Side-chain substitutions in a minibinder against a YdaT domain protein

The starting design is a helical minibinder of 94 residues that lays its first two helices along a helix of its target, a bacterial toxin YdaT domain-containing protein from Enterobacteriaceae. Every structure and effect described here is computed, and none rests on a binding measurement.

Target sequence: MQIKHELIRDVVRAWAVEINRENVGRAVSIEYFRMGGGALRLLPADAQNADHVNQQNLFRWLDSDSAQSKAKVRQLLPAILSALPRQLSARLVLANSMEYRALQQARAALDEAADAYVAATVVDLVNHITGSTSASVVLH

Starting design: SLKKPIRILEEVVELIEIALDFQNSGMKAVAGFVKDAYDSLRTFINGQIDYYSLFDDPVDKELLQITKMAKAALGNQEAYIAFKKAFLEFRARN

Co-folded model of the target and the binder:
């Protein structure tokens, strides 16, 4: 499942309205390092100037449409989902699952096509063996 | 990583191939179900196009192109051959 960058941006911005950008950056950084960290320019919460650096980088990446910024947000997504309040993280998961349901619906339709194919093939075979014609199969 | 996009495209390739096989059978009994499958695939593929259109990274641009080829492949055997070839080449490099 893939979550749209614009949706991640909008949800995290809504969260920042509630608790401010520095607190969002701190919460995401805590989860990022708890999960093992990586190459992103984030600081542990106890580092000097961490709150400023973390919010500056996080919101720069969220607010940018560049492929590099989108890739960084994609790397952060597990930490973002873990840090988000459940109601907000659920918006990201539910929006993504609606698209996935369309793929599952396509598979279900082809399963029905397979059933219809088999049924029609059996009817054709029976008609061939018995010599039945359309007129002789007029039943309700 | 590219494991998830590759798994998604593998499923799309499989579903389009199955739909084309039923379509090519010419059997009226399956036509409505095949249409429903194409409608659902189109909805999914349009969502994937919208998603990849948000990114400028070369890999995401390539995935966008392949996904657009998948859309063209719905109900079109020649377009499916081109789509599947582009996907298999992408997978082999990644």

Binder L15, I18, A19 and A37 surround target L110. To one side, binder F22, M27, V30 and F33 cover the stretch from target E112 to A120; to the other, binder F44 meets target E99, A102 and L103. Binder E11 and E14 form salt bridges with target R107. Each trial makes substitutions in the best binder so far, called the reference, and is compared with it.

Trial 1 makes K4E, F55Y and A82K, at positions lacking steady target contact. Predicted affinity is higher, and all three are carried forward. Binder E4 hydrogen-bonds to target Y100 and the M1 backbone, while loop residue Y55 lies against target K70 and R74. Binder I8 and Q48 also gain contacts with target Y100 and Q2, respectively. The broader interface probably helps, although no substitution is isolated.

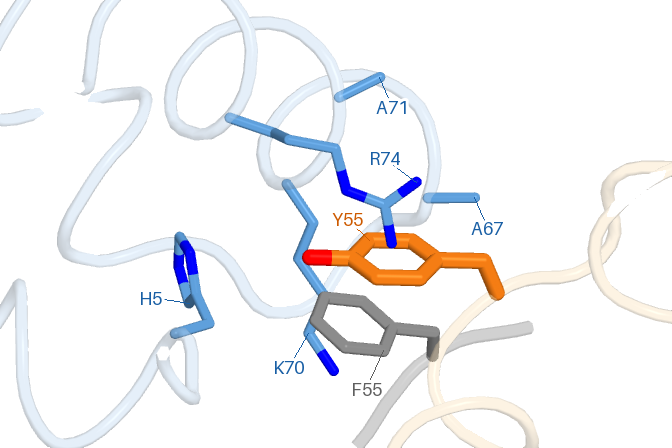
F55Y near target K70 and R74, with the old side chain gray, the new one orange and target residues blue. The close-ups each come from a single predicted structure, whose polar contacts are dashed; some don't hold up in repeat predictions, and the text doesn't count them.

Trial 2 combines E4S, Q48N and Y51T, replacing residues that hydrogen-bond to target M1 and Y100, to Q2 and to R74, respectively. The set is predicted to be deleterious. Binder S4 and N48 make no steady contact, T51 keeps only a contact with target Q2, and binder D60 loses its salt bridge to target R74. The shorter side chains may not span this polar patch.

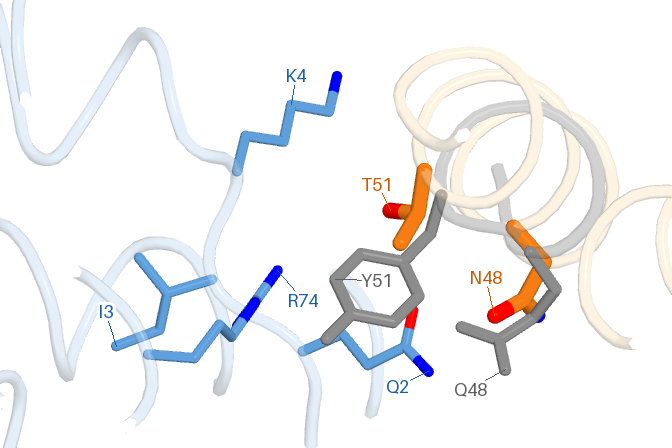
Y51T and Q48N beside target Q2, K4 and R74.

In trial 3, L15W alters a residue touching target L103, R107 and L110, while M27I and V30L alter neighbours of target Y117. Predicted affinity is far lower. The binder cannot be placed reliably, so crowding by tryptophan in the middle of the interface is only a conjecture.

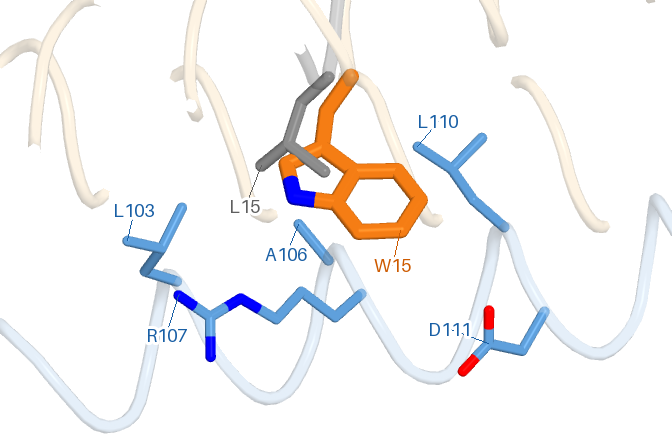
L15W among target L103, R107 and L110.

Trial 4 introduces E4L, Y52H and D60L. The old residues bond to target M1 and Y100, to Q2 and to R74, respectively. This combination is predicted to be strongly deleterious. No dependable binding arrangement emerges, perhaps because several polar links are disturbed together.

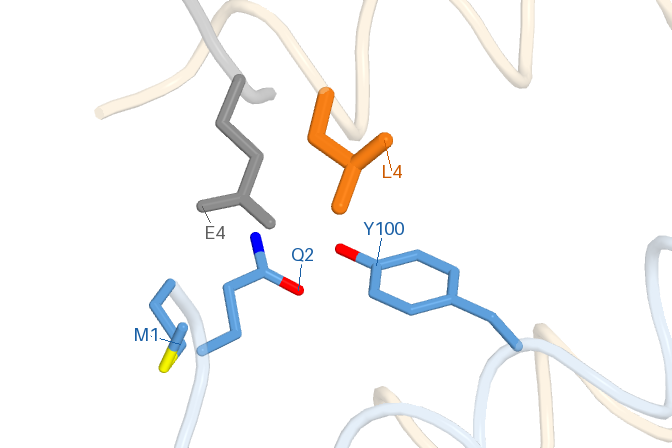
E4L near target M1, Q2 and Y100, with the variant laid onto the reference pose.

Trial 5 tests D36E and L54K, at marginal contacts, with Y55I, where tyrosine rests on target K70 and R74. Predicted affinity is about the same. Binder E36 and K54 approach like charges on target E112 and K4, and I55 only grazes the surface. A backbone hydrogen bond from binder K54 to target K70 and a salt bridge from binder D50 to target K4 may compensate.

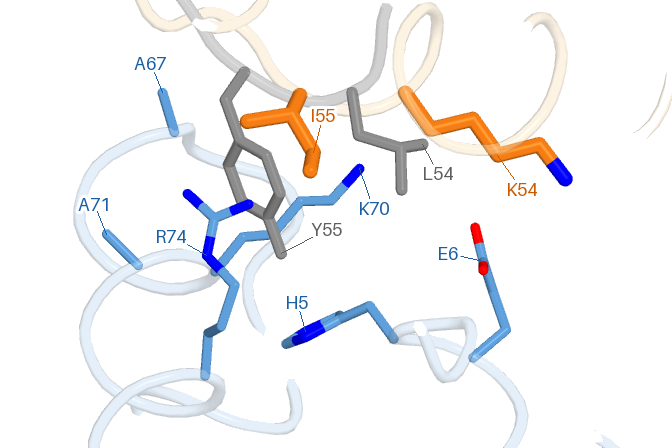
Y55I and L54K beside target E6, K70 and R74.

Trial 6 applies L15F, I18M and A19Y to helix 1 residues that all contact target L110. The variant has lower predicted affinity. Binder F15 and M18 keep their partners, but Y19 hardly reaches target L110, and contacts with target Y100 and L103 lapse earlier in the helix. Extra bulk may shift helix 1.

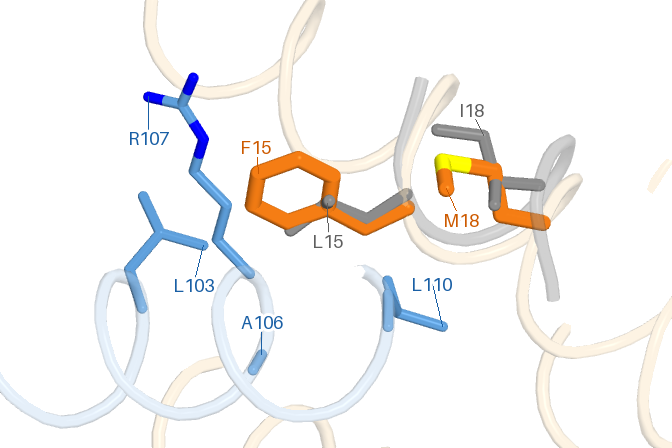
L15F and I18M against target L103, R107 and L110.

Trial 7 makes I8M, E11Q and Y55L, where the old residues touch target Y100, L103 and R107, and K70 and R74, respectively. The changes are predicted to be neutral. Binder M8 turns to target Q2, Q11 keeps target L103 without the salt bridge, and L55 keeps target K70. Binder E14 still pairs with target R107, which may make the charge at position 11 dispensable.

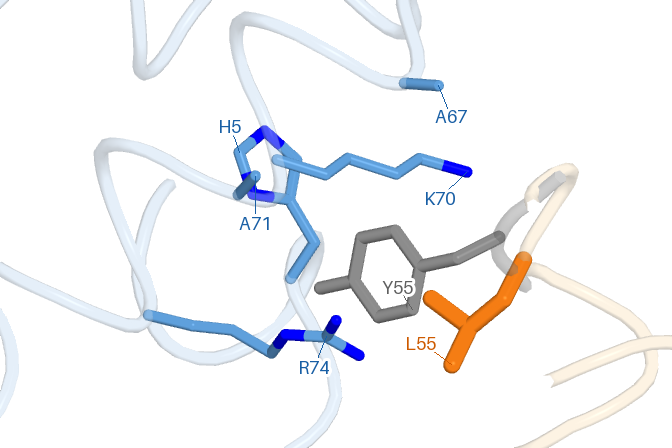
Y55L near target K70, A71 and R74.

Trial 8 brings together A29M, T43N and D56M. Binder T43 sits against target A102, while A29 skims target A116 and A120, and D56 skims target A67. Predicted affinity is much lower. With no trustworthy model of the complex, contacts cannot explain the result.

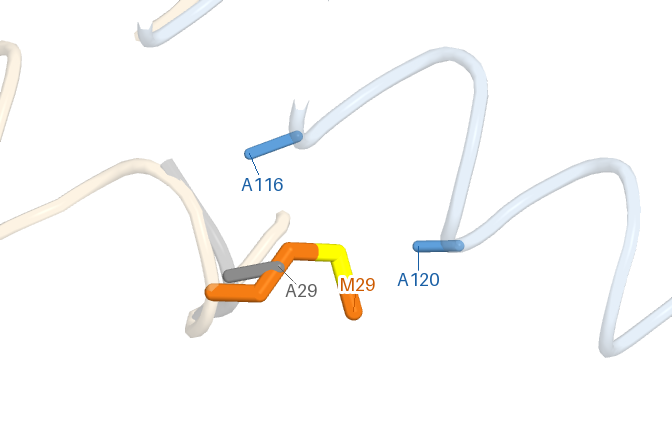
A29M near target A116 and A120, with the variant laid onto the reference pose.

Trial 9 comprises E14W, at a partner of target R107, the peripheral A29L, and F44M, where the ring spans target E99, Y100, A102 and L103. These substitutions are predicted to be deleterious. Binder L29 gains target A116, but W14 has no steady partner and M44 touches only target M1 and L103. Losing the salt bridge, the ring's broad coverage or both could be responsible.

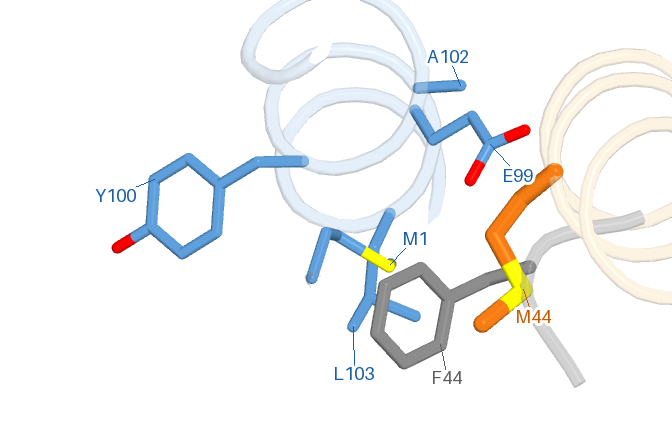
F44M among target M1, Y100 and L103.

Trial 10 makes E4Q, V12F and V30S. Binder E4 bonds to target M1 and Y100, V12 brushes target L103, and V30 nestles among target A113, A116 and Y117. Predicted affinity is far lower. Binder S30 retains only target A113, Q4 trades its hydrogen bonds for contact with target Q2, and F12 finds no partner. A small polar serine probably covers the hydrophobic patch poorly.

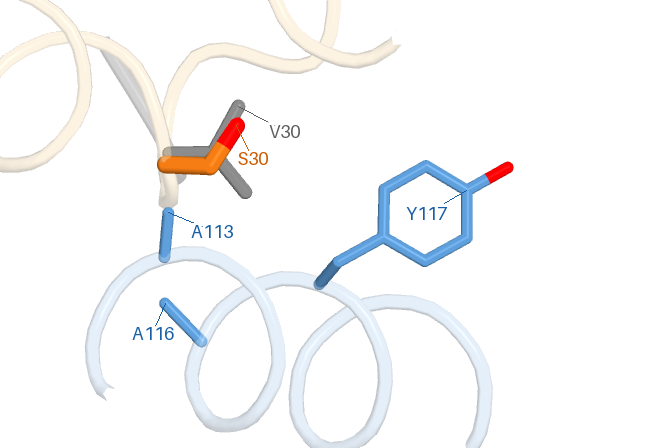
V30S beside target A113, A116 and Y117, with the old binder laid onto the new pose.

In trial 11, T43W replaces a contact with target A102, and Q48Y and Y52H replace hydrogen-bond partners of target Q2. The result is lower predicted affinity. Binder W43 merely brushes target M98, Y48 and H52 lack steady contacts, and D60 loses target R74. Disruption of the polar network is a plausible cause.

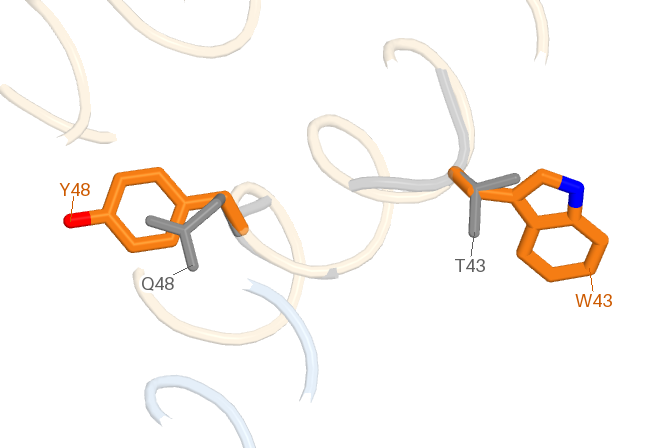
T43W and Q48Y, with the old binder laid onto the new pose and no target residue near enough to draw.

Trial 12 joins E11Q, beside target L103 and R107, with F44R, over target Y100 and L103, and Y55E, against target K70 and R74. The effect is predicted to be severely deleterious, and the binder's placement is uncertain. Since E11Q is tolerated in trial 7, suspicion falls on the other two, particularly a charged arginine at a largely nonpolar site.

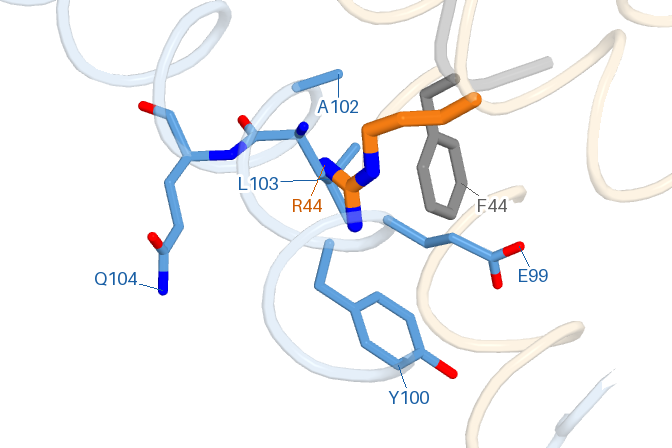
F44R near target Y100, A102 and L103, with the variant laid onto the reference pose.

Trial 13 introduces S40A, L54E and T67S. Binder S40 lies against target Q105 and A106, L54 grazes target E6 and K70, and T67 has no steady contact. Predicted affinity is much higher, and this variant becomes the reference. Binder E54 forms a salt bridge with target K70, A40 keeps the serine's partners, and Y55 adds target A71, although Y51 loses its bond to target R74. Charge complementarity and alanine's preference for helices may both contribute.

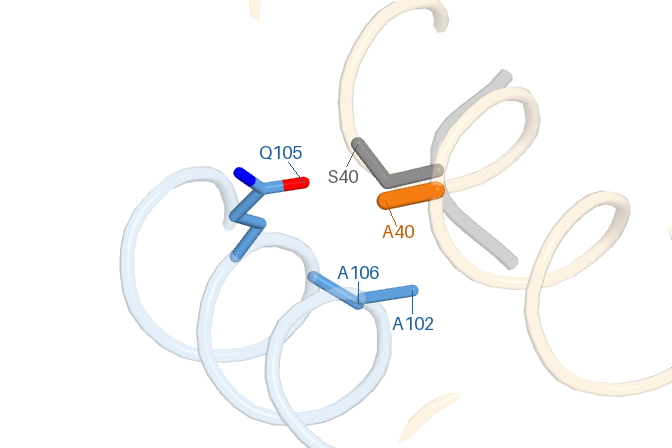
S40A against target A102, Q105 and A106.

Trial 14 tests E4I, at the bond to target M1, V30W, at the patch around target A116, and A40F, facing target Q105 and A106. The set is predicted to be neutral. Both aromatic residues keep the existing partners, while binder I4 scarcely meets target M1 and binder M27 loses target Y117 and A120. Positions 30 and 40 apparently have room for large rings.

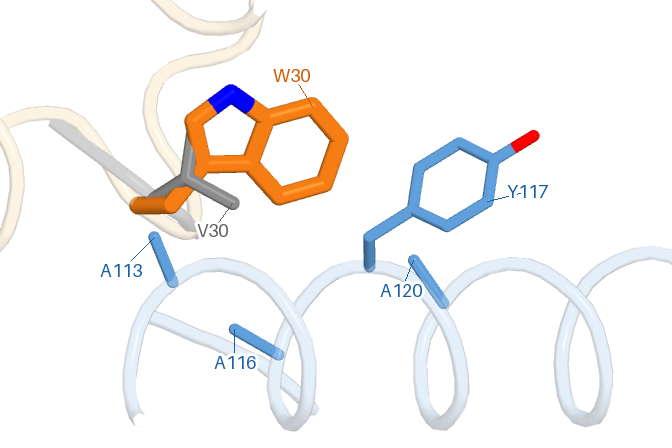
V30W over target A113, A116, Y117 and A120.

Trial 15 makes E14D, A37N and A40H, at residues touching target R107, L110, and Q105 and A106, respectively. Predicted affinity is essentially unchanged. Those contacts all persist, which may explain the tolerance. Binder H40 adds a hydrogen bond to target Q105, while binder A19 loses target L110.

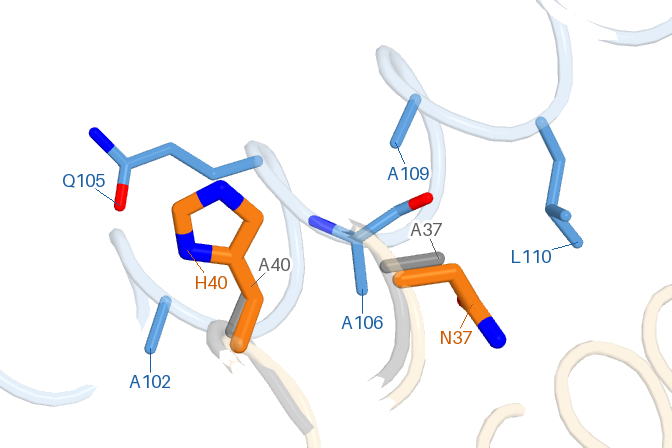
A40H and A37N beside target Q105, A106 and L110.

Trial 16 combines V12Y, A19Y and Q48I, whose original residues respectively brush target L103, contact L110 and hydrogen-bond to Q2. The variant's predicted affinity is far lower. The tyrosines gain no partners, I48 cannot form the side-chain hydrogen bond, and binder I8 and F44 leave target Y100. As in trial 6, bulk at position 19 may unsettle helix 1.

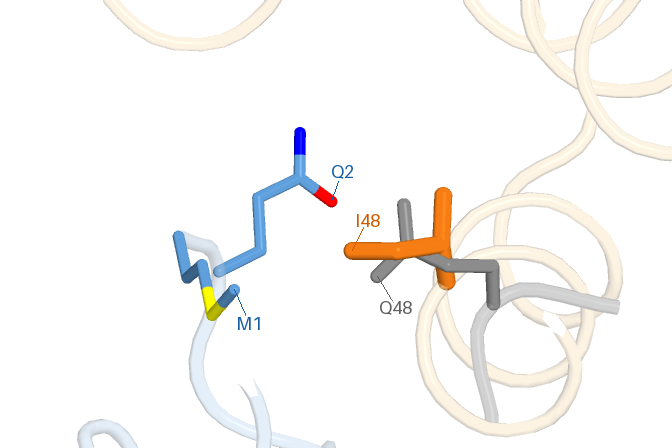
Q48I near target M1 and Q2.

Trial 17 applies S25L, at the edge of target Y117, V30G, among target A113, A116 and Y117, and Y51T, against target Q2. Together they are predicted to be strongly deleterious. Binder L25 settles onto target Y117 and T51 keeps target Q2, but G30 makes only faint contact. Glycine probably leaves the patch uncovered and may destabilize helix 2.

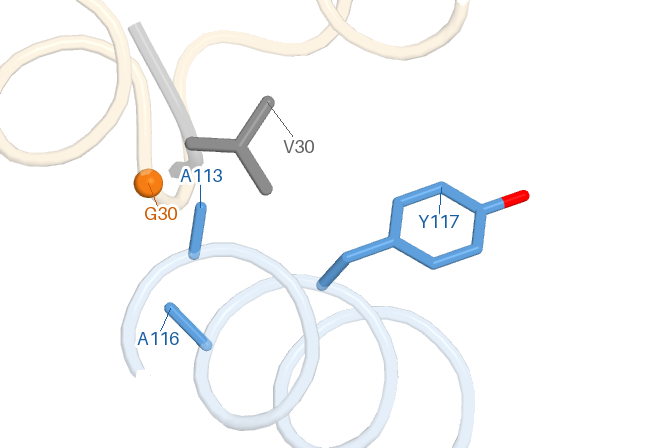
V30G facing target A113, A116 and Y117.

Trial 18 makes I18D, Y51S and Y55D, replacing contacts with target L110, with Q2, and with K70, A71 and R74. Predicted affinity is much lower. Binder D55 forms a salt bridge with target K70 but loses its other partners, S51 moves to target K4, and D18 nearly leaves target L110. A charge beside that leucine and the loss of aromatic surface probably outweigh the new bridge.

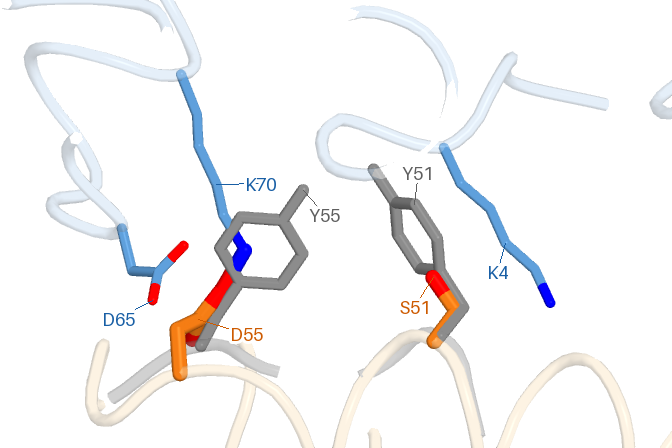
Y55D and Y51S near target K4, D65 and K70, with the old binder laid onto the new pose.

The best design is that of trial 13, which carries K4E, S40A, L54E, F55Y, T67S and A82K and has far higher predicted affinity than the start.

Final design: SLKEPIRILEEVVELIEIALDFQNSGMKAVAGFVKDAYDALRTFINGQIDYYSEYDDPVDKELLQISKMAKAALGNQEAYIKFKKAFLEFRARN

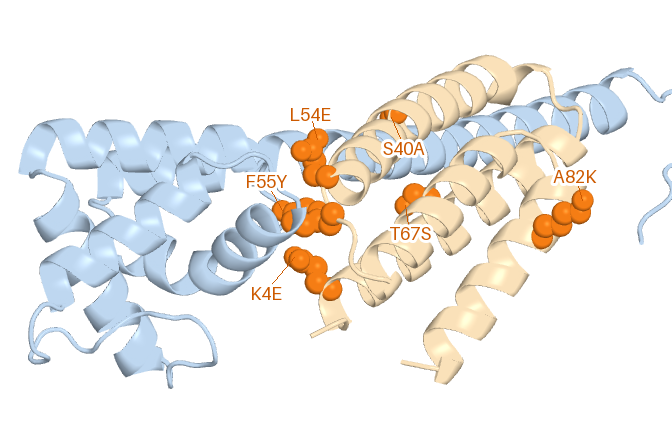
The final complex, with the target pale blue, the binder pale orange and side chains that differ from the start as orange spheres.

The predictions favor a binder that covers the target helix from Y100 to A120 with a closely fitted nonpolar face. Binder L15, I18 and a small A19 suit target L110, F44 suits target Y100 and L103, and position 30 appears to need a hydrophobic side chain, with valine or tryptophan both serving. Binder F22, F33 and L41 complete this face but are untested. Around it, the predictions favor acidic residues opposite basic ones, with binder E14, E54 and D60 facing target R107, K70 and R74, along with binder Q48, Y51 and Y52 around target Q2.

Binder positions 4, 11 and 40 tolerate some variety, and position 55 accepts tyrosine, leucine or isoleucine. Because substitutions always come in groups, the cautions are inferences: the predictions disfavor aromatic bulk at 15 and 19, serine or glycine at 30, acidic residues at 18 and 55, loss of the ring at 44, and shortening of the side chain at 51.